The target is acylphosphatase.

Target sequence: MSAARRLKSVDYEVFGRVQGVCFRMYTEDEARKIGVVGWVKNTSKGTVTGQVQGPEEKVNSMMSWLSKVGSPSSRIDRTNFSNEKIISQLDYSNFSIRY

Starting antibody Fv: VH: EVQLVESGGGLVQPGGSLRLSCAASGFDSDFYYGNWVRQAPGKGLEWVGEINIKAKGYTTHYAESVKGRFTISRDDSKNSLYLQMNSLKTEDTAVYYCARLYFEPIPSTNTYIRTIPWGQGTTVTVSS VL: DIVMTQTPLSLSVTPGQPASISCKSSQSLVLSGGYSDLNWVLQKPGQSPQRLIYEASNRASGVPDRFSGSGSGTDFTLKISRVEAEDVGVYYCMQDLNYLTFGQGTKLEIK

This is the structural model for those sequences.
């Protein structure tokens, strides 16, 4: 019988050369591959921000990607995570790009 | 603590070849970009080239002065970075440092920031 | 290529006195969020480079508070409020926005 999986939610902001490098498209693709939900958008200050939710282990994998990998042409300088919490239900049915 | 140890330096004639290694020890972490930086005697620091991570296809970039002669590679299973130097010139005489980027968590915050630890250097002398 | 220019190239300072080193880049080093991708490193005699300042103004772990960085965009300054004998070495500014490029170095000596 499977162990019960805790759901986790975290907000993120990625700093560096992260706009104009297809970062949002690759974030959406990676989120779908890992099996997490949420959203990603560009900010007016040149960062990429969003929220990721899912089983805690999968969210941790996505956090690793958001802090250490990013899109092929990106250069991540810093990733800030905030509002990290255990949740009882997902707020999204998919992972989407916001504009 | 992360430690980087370069090796493989030595004396070589112009036109010769040499392979440098950089081994990381003391940690668990995937290093991000790997860099080679050199310093000729009495001169400043000069970037030689970089190699990216597996997820980004291990792409490489080189300073114009070494392009076509030097090749950077890495072996993630050994946590090692390599510099193959061919067609060496007297101008290549230098101390060679590896400088590897990784993301360091900032204590008491939930933030990762890139850092660049340096090795101790290995000396390459190219002379007749 | 982003060219980094340091002044002065040599500095001789009485112990306890301040020191100031300028670095100018040929292109803006501003990254998203308003940070500048400018690092200061120190190479003490016979040693490898060690990081002092990252993102123009943040001290690296273990660096004394007498070291401070300032500036943004293309103009940057490293200040040492009170030079000590252990501060001898060559100071480089370095950018990693587009690969790594270094200033020429500023040799700090005690007189």

Every structure and binding outcome described here is a computational prediction, not a measurement.

Round 1 makes the paired change H:R114S/L:L97T (H: and L: mark the binder's heavy and light chains, target residues have no prefix, and each chain is numbered sequentially). With this variant, binding is expected to stay about level with the starting design. In CDR-H3, H:Arg114 forms a salt bridge with Asp77 and a hydrogen bond to the Ile76 backbone, but it also lies near the positive Arg75. Serine keeps only the backbone hydrogen bond with Asp77. In CDR-L3, position L:97 gives up its backbone hydrogen bond to Arg75, while H:Glu50 gains a salt bridge to that residue. Gains and losses may roughly cancel, and the start remains the running best.

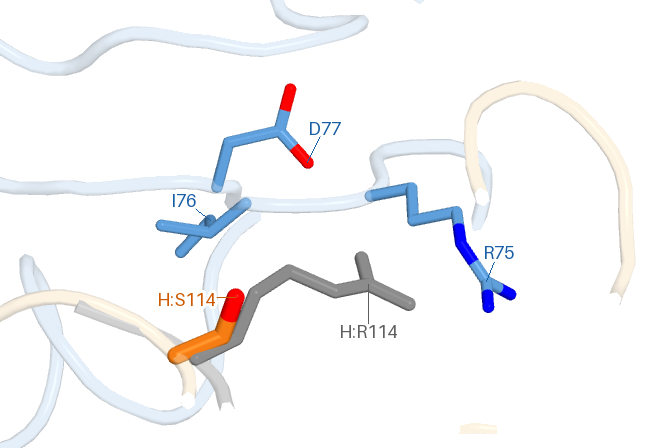
H:R114S beside Arg75, Ile76 and Asp77, with the old side chain in gray, the new one in orange and target residues in blue. In every panel, a dashed line is a polar contact in that particular model; the text goes by what most predictions agree on, which may be fewer bonds.

Round 2 tries L:Y35A, and its predicted effect is to reduce binding. In CDR-L1, L:Tyr35 rests against the ring of Phe15. The alanine variant cannot be placed on the target with confidence, so the loss of that aromatic contact is only a likely explanation.

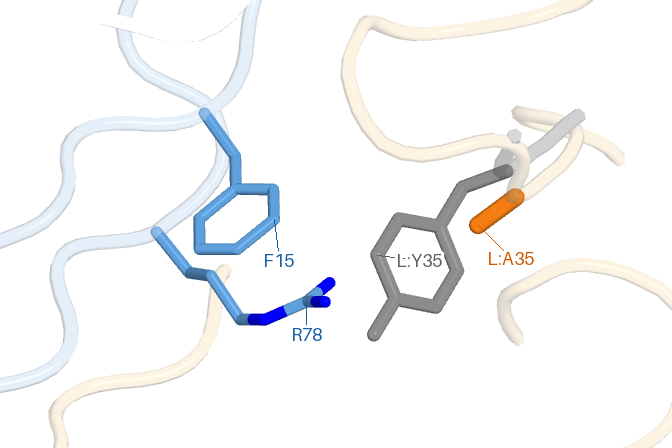
L:Y35A with target residues Phe15 and Arg78.

In round 3, H:I113V/L:L31T improves computed binding. H:Ile113 in CDR-H3 only grazes the target, whereas valine settles against Arg78. In CDR-L1, L:Leu31 lays a nonpolar side chain against Asp77, and threonine offers a hydrogen bond instead, a more natural match for a carboxylate. Elsewhere, L:Tyr35 engages Arg78 and H:Glu50 pairs with Arg75, although H:Tyr112 leaves Lys68 and L:Leu97 loses its bond to Arg75. Neither change can be credited alone, and both carry forward in the new running best.

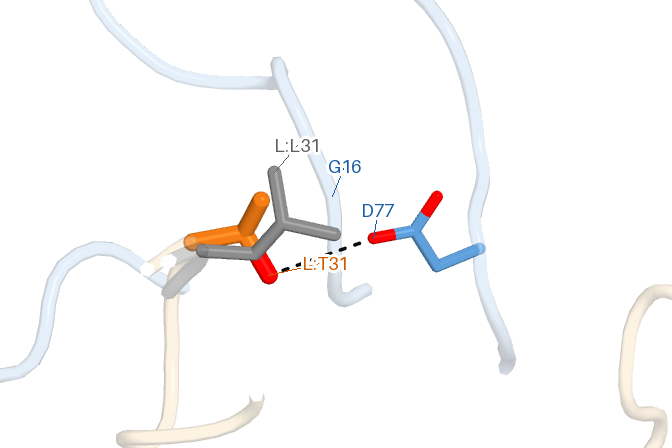
L:L31T with target residues Gly16 and Asp77.

Round 4 introduces L:E55D, and with it the binder's hold is predicted to loosen. L:Glu55 in CDR-L2 forms a salt bridge with Arg78, and so does aspartate, so the contacts do not explain the result. Perhaps the shorter side chain reaches its partner with poorer geometry.

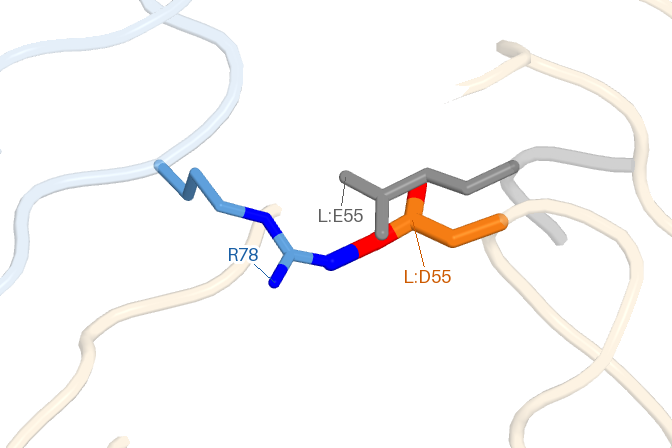
L:E55D with target residue Arg78.

The round 5 mutant, L:D37L, is expected to bind far more avidly than the running best. L:Asp37 in CDR-L1 puts a negative charge close to the negative Asp77. Leucine is similar in size but uncharged, and it lies against Asp77, so relief of repulsion is the probable cause. The wider interface shifts too: H:Phe31 meets Lys68 and Val69 and H:Phe103 reaches Asp77, while the losses include the backbone bond between H:Arg114 and Asp77. L:D37L joins the running best.

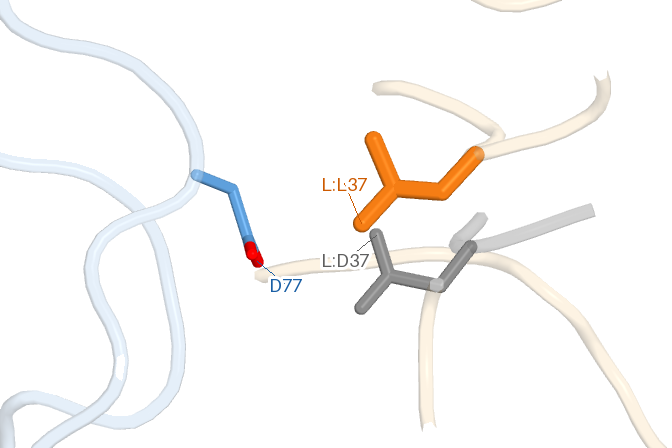
L:D37L with target residue Asp77.

In round 6, the sequence containing L:E55Y is modelled as binding far more loosely. Tyrosine lies along Arg78 and hydrogen bonds to the Asp77 backbone, but the salt bridge to Arg78 is gone, as are the contacts that H:Phe31 and H:Phe103 acquire in round 5. A bulky neutral ring appears to be a poor substitute for a complementary charge, even when it finds contacts of its own.

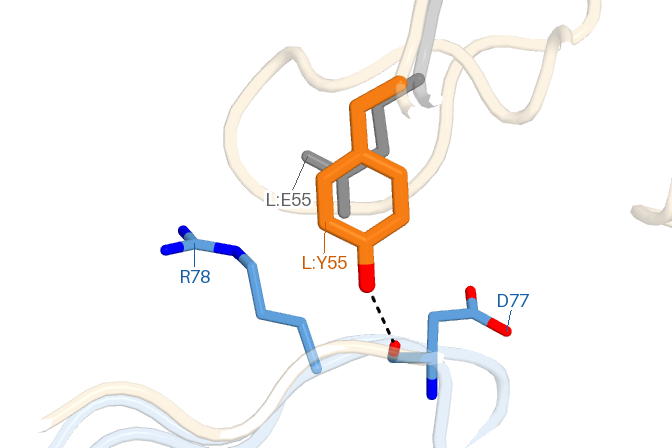
L:E55Y with target residues Asp77 and Arg78.

Round 7 considers L:E55R, and binding is expected to fall sharply relative to the running best. No reliable arrangement of the complex emerges, so there are no new contacts to read. The change replaces the acidic partner of Arg78 with another positive charge, which plausibly turns attraction into repulsion. L:Glu55 stays.

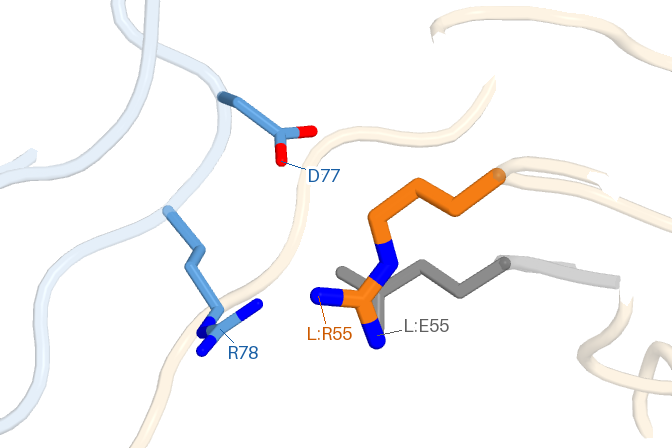
L:E55R with target residues Asp77 and Arg78.

What L:S32N does in round 8 is reduce predicted binding. L:Ser32 in CDR-L1 hydrogen bonds to the Gly16 backbone and nestles against Gly46. Asparagine keeps the bond but loses the Gly46 contact, and the neighbouring L:Gly33 loses its backbone hydrogen bond with Lys45. Because glycines have no side chain, the binder approaches the target's main chain closely here, and a larger residue may nudge the loop out of place.

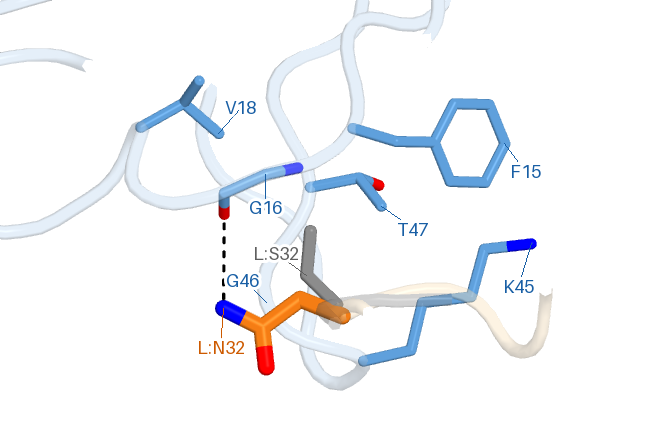
L:S32N with target residues including Gly16, Lys45 and Gly46.

In round 9, H:K56L weakens modelled binding. From CDR-H2, H:Lys56 donates hydrogen bonds to the backbone of Val69 and Ser74 and leans on Pro72. Leucine touches Val69 and Pro72, but its side chain cannot hydrogen bond. The bond between L:Gly33 and Lys45 also disappears. This stretch of the target seems to prefer a donor for its backbone carbonyls to a purely nonpolar neighbour.

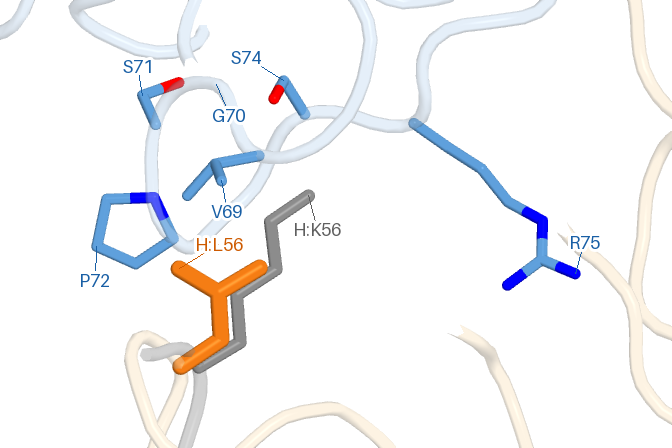
H:K56L with target residues including Val69, Pro72 and Ser74.

Round 10 applies L:S32F/L:Y35W, and with these present the binder's grip is predicted to slacken greatly. Tryptophan lies against Phe15 and Arg78, as tyrosine does. Phenylalanine at L:32 still touches Gly46 but cannot bond to Gly16, and L:Gly33 again parts from Lys45. The resemblance to round 8 suggests crowding at L:32, although a cost from the tryptophan cannot be separated out.

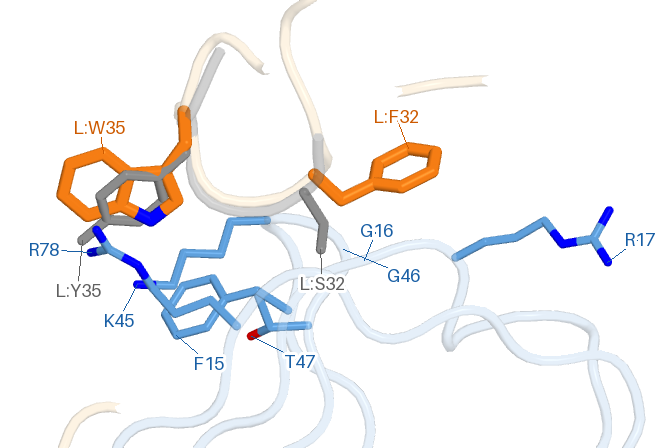
L:S32F/L:Y35W with target residues including Phe15, Gly16, Gly46 and Arg78.

The L:G33F mutant of round 11 is expected to bind far less avidly than the running best. The new ring meets Phe15, Gly46 and Thr47, but the backbone bond from glycine to Lys45 is lost. Further away, L:Thr31 loses its hydrogen bond to Asp77, and H:Val113 and H:Arg114 no longer fit closely against Arg78 and Asp77, respectively. Making room for the ring probably disturbs interactions worth more than the added surface.

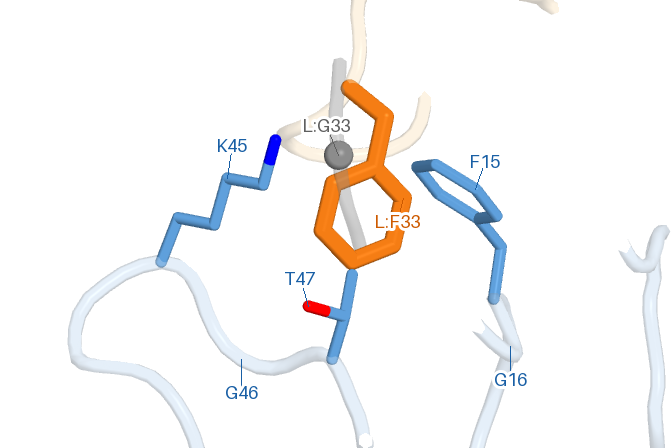
L:G33F with target residues including Phe15, Lys45, Gly46 and Thr47.

In round 12, the sequence carrying H:F31W is computed to bind more loosely. H:Phe31 in CDR-H1 sits against Lys68 and Val69 on a target helix, where the hydrocarbon stem of the lysine and the valine can offer a nonpolar surface. Tryptophan makes no lasting contact with the target, suggesting that its double ring does not fit the same spot.

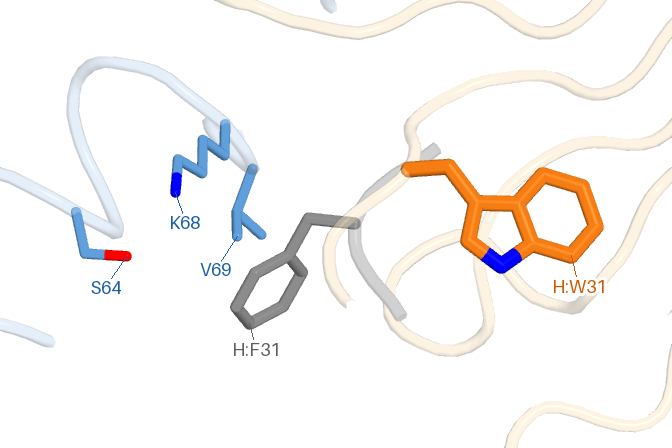
H:F31W with target residues Ser64, Lys68 and Val69.

Round 13 brings H:Y112Q, with which binding is expected to drop far below that of the running best. H:Tyr112 in CDR-H3 rests against Ser67 and Phe81 while its backbone pairs with Thr79 on a target strand. Glutamine preserves the backbone bond and the Ser67 contact but loses Phe81, and H:Phe103 slips off Asp77. The contact between the aromatic rings therefore looks important.

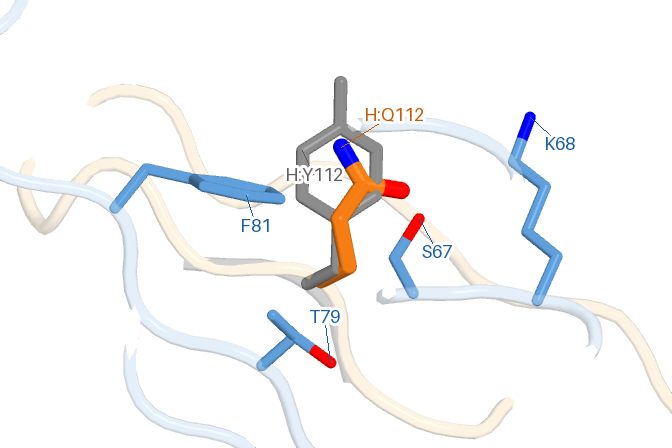
H:Y112Q with target residues Ser67, Lys68, Thr79 and Phe81.

Round 14 tries H:F31Y, whose predicted effect is to leave binding about as it is. Tyrosine covers Lys68 and Val69 just as phenylalanine does, and its hydroxyl finds no evident partner. Read with round 12, this suggests that a single aromatic ring suits the site. The running best keeps H:Phe31.

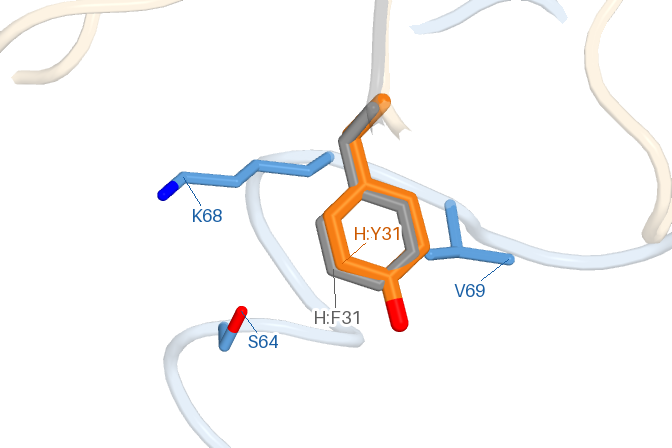
H:F31Y with target residues Ser64, Lys68 and Val69.

In round 15, L:G33M greatly weakens computed binding. Methionine touches Phe15, Lys45 and Thr47, yet the backbone bond with Lys45 is lost. L:Thr31 and H:Phe103 come away from Asp77, which L:Tyr35 now contacts. A flexible side chain thus fares much like the rigid ring of round 11, implying that this loop depends on the small size or backbone freedom of glycine.

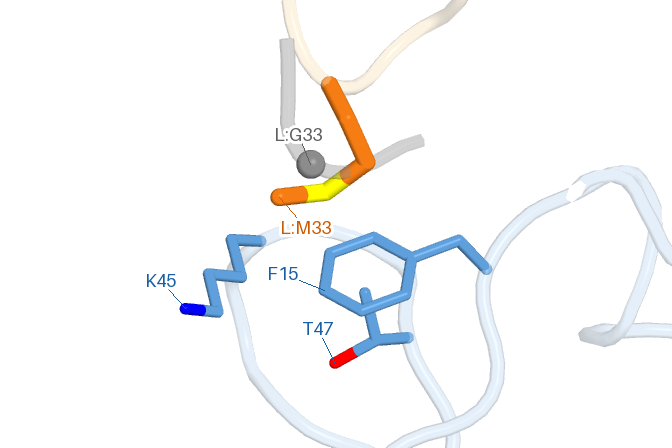
L:G33M with target residues Phe15, Lys45 and Thr47.

Round 16 combines H:F31D/H:R114E, and the binder's hold is predicted to loosen severely. The modelled placement is too uncertain to assign contacts. On chemical grounds, aspartate removes the ring that covers Lys68 and Val69, and glutamate sets a negative charge where arginine pairs with Asp77. Either change, or both, could be responsible.

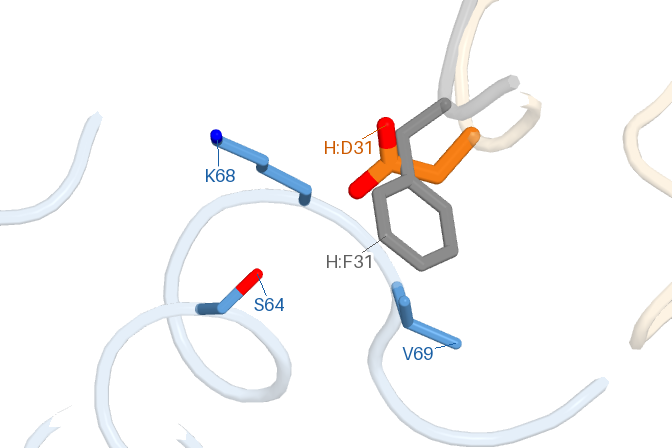
H:F31D, laid onto the earlier design's pose, with target residues Ser64, Lys68 and Val69.

The round 17 mutant, H:F103N, is expected to bind more avidly than the running best. H:Phe103 in CDR-H3 lies against Lys68, Ile76 and Asp77, whereas asparagine hydrogen bonds to the backbone of Ser67 and Ile76. H:Tyr112 regains Lys68, although H:Thr111 loses its bond to Asn80 and H:Arg114 sits less snugly on Asp77. A small amide apparently satisfies backbone groups that a nonpolar ring can only cover. The change is kept.

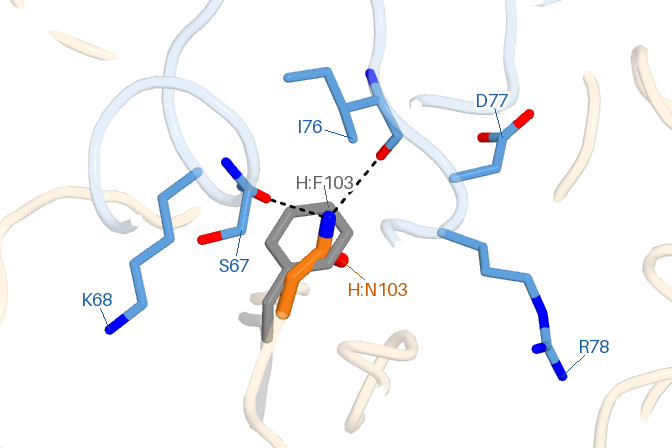
H:F103N with target residues including Ser67, Lys68, Ile76 and Asp77.

The best design overall carries H:F103N/H:I113V/L:L31T/L:D37L. Its interface is modelled with confidence, and it is predicted to bind far better than the start.

Final sequence: VH: EVQLVESGGGLVQPGGSLRLSCAASGFDSDFYYGNWVRQAPGKGLEWVGEINIKAKGYTTHYAESVKGRFTISRDDSKNSLYLQMNSLKTEDTAVYYCARLYNEPIPSTNTYVRTIPWGQGTTVTVSS VL: DIVMTQTPLSLSVTPGQPASISCKSSQSLVTSGGYSLLNWVLQKPGQSPQRLIYEASNRASGVPDRFSGSGSGTDFTLKISRVEAEDVGVYYCMQDLNYLTFGQGTKLEIK

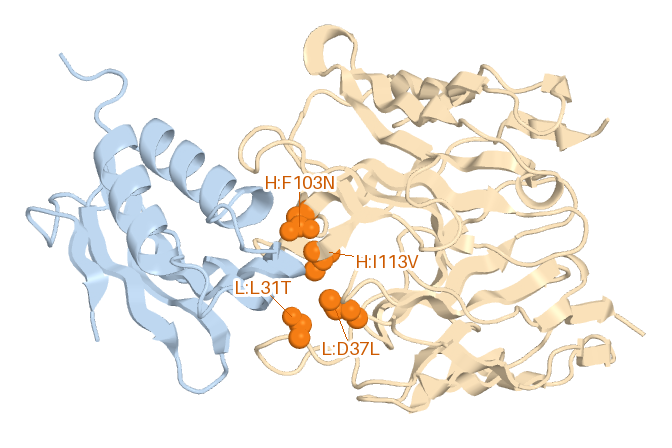
The whole final complex, with the target in pale blue, the binder in pale orange and the side chains that differ from the start as orange spheres.

The predictions favour a binder that matches the adjacent, opposite charges of Asp77 and Arg78. Near Asp77, they prefer an uncharged leucine to an acid at L:37, the largest gain in the series. Arg78 is best served by glutamate at L:55, ahead of a shorter acid and far ahead of tyrosine or arginine. A hydrogen-bonding threonine at L:31 and a valine at H:113 are favoured as a pair. H:Arg114 also pairs with Asp77, although serine is tolerated there alongside L:L97T.

Where the target presents its backbone, the predictions favour hydrogen-bond partners of suitable size: asparagine at H:103, lysine at H:56 and serine at L:32, with glycine at L:33 bonding through its own main chain. Aromatic rings are favoured at H:112 against Phe81, at L:35 against Phe15 and Arg78, and at H:31, where phenylalanine or tyrosine covers Lys68 and Val69.

For predicted binding, the things to avoid are like charges facing Asp77 or Arg78, added bulk at L:32 or L:33, tryptophan at H:31, loss of the rings at H:112 and L:35, and nonpolar side chains in place of those that hydrogen bond to the target's backbone.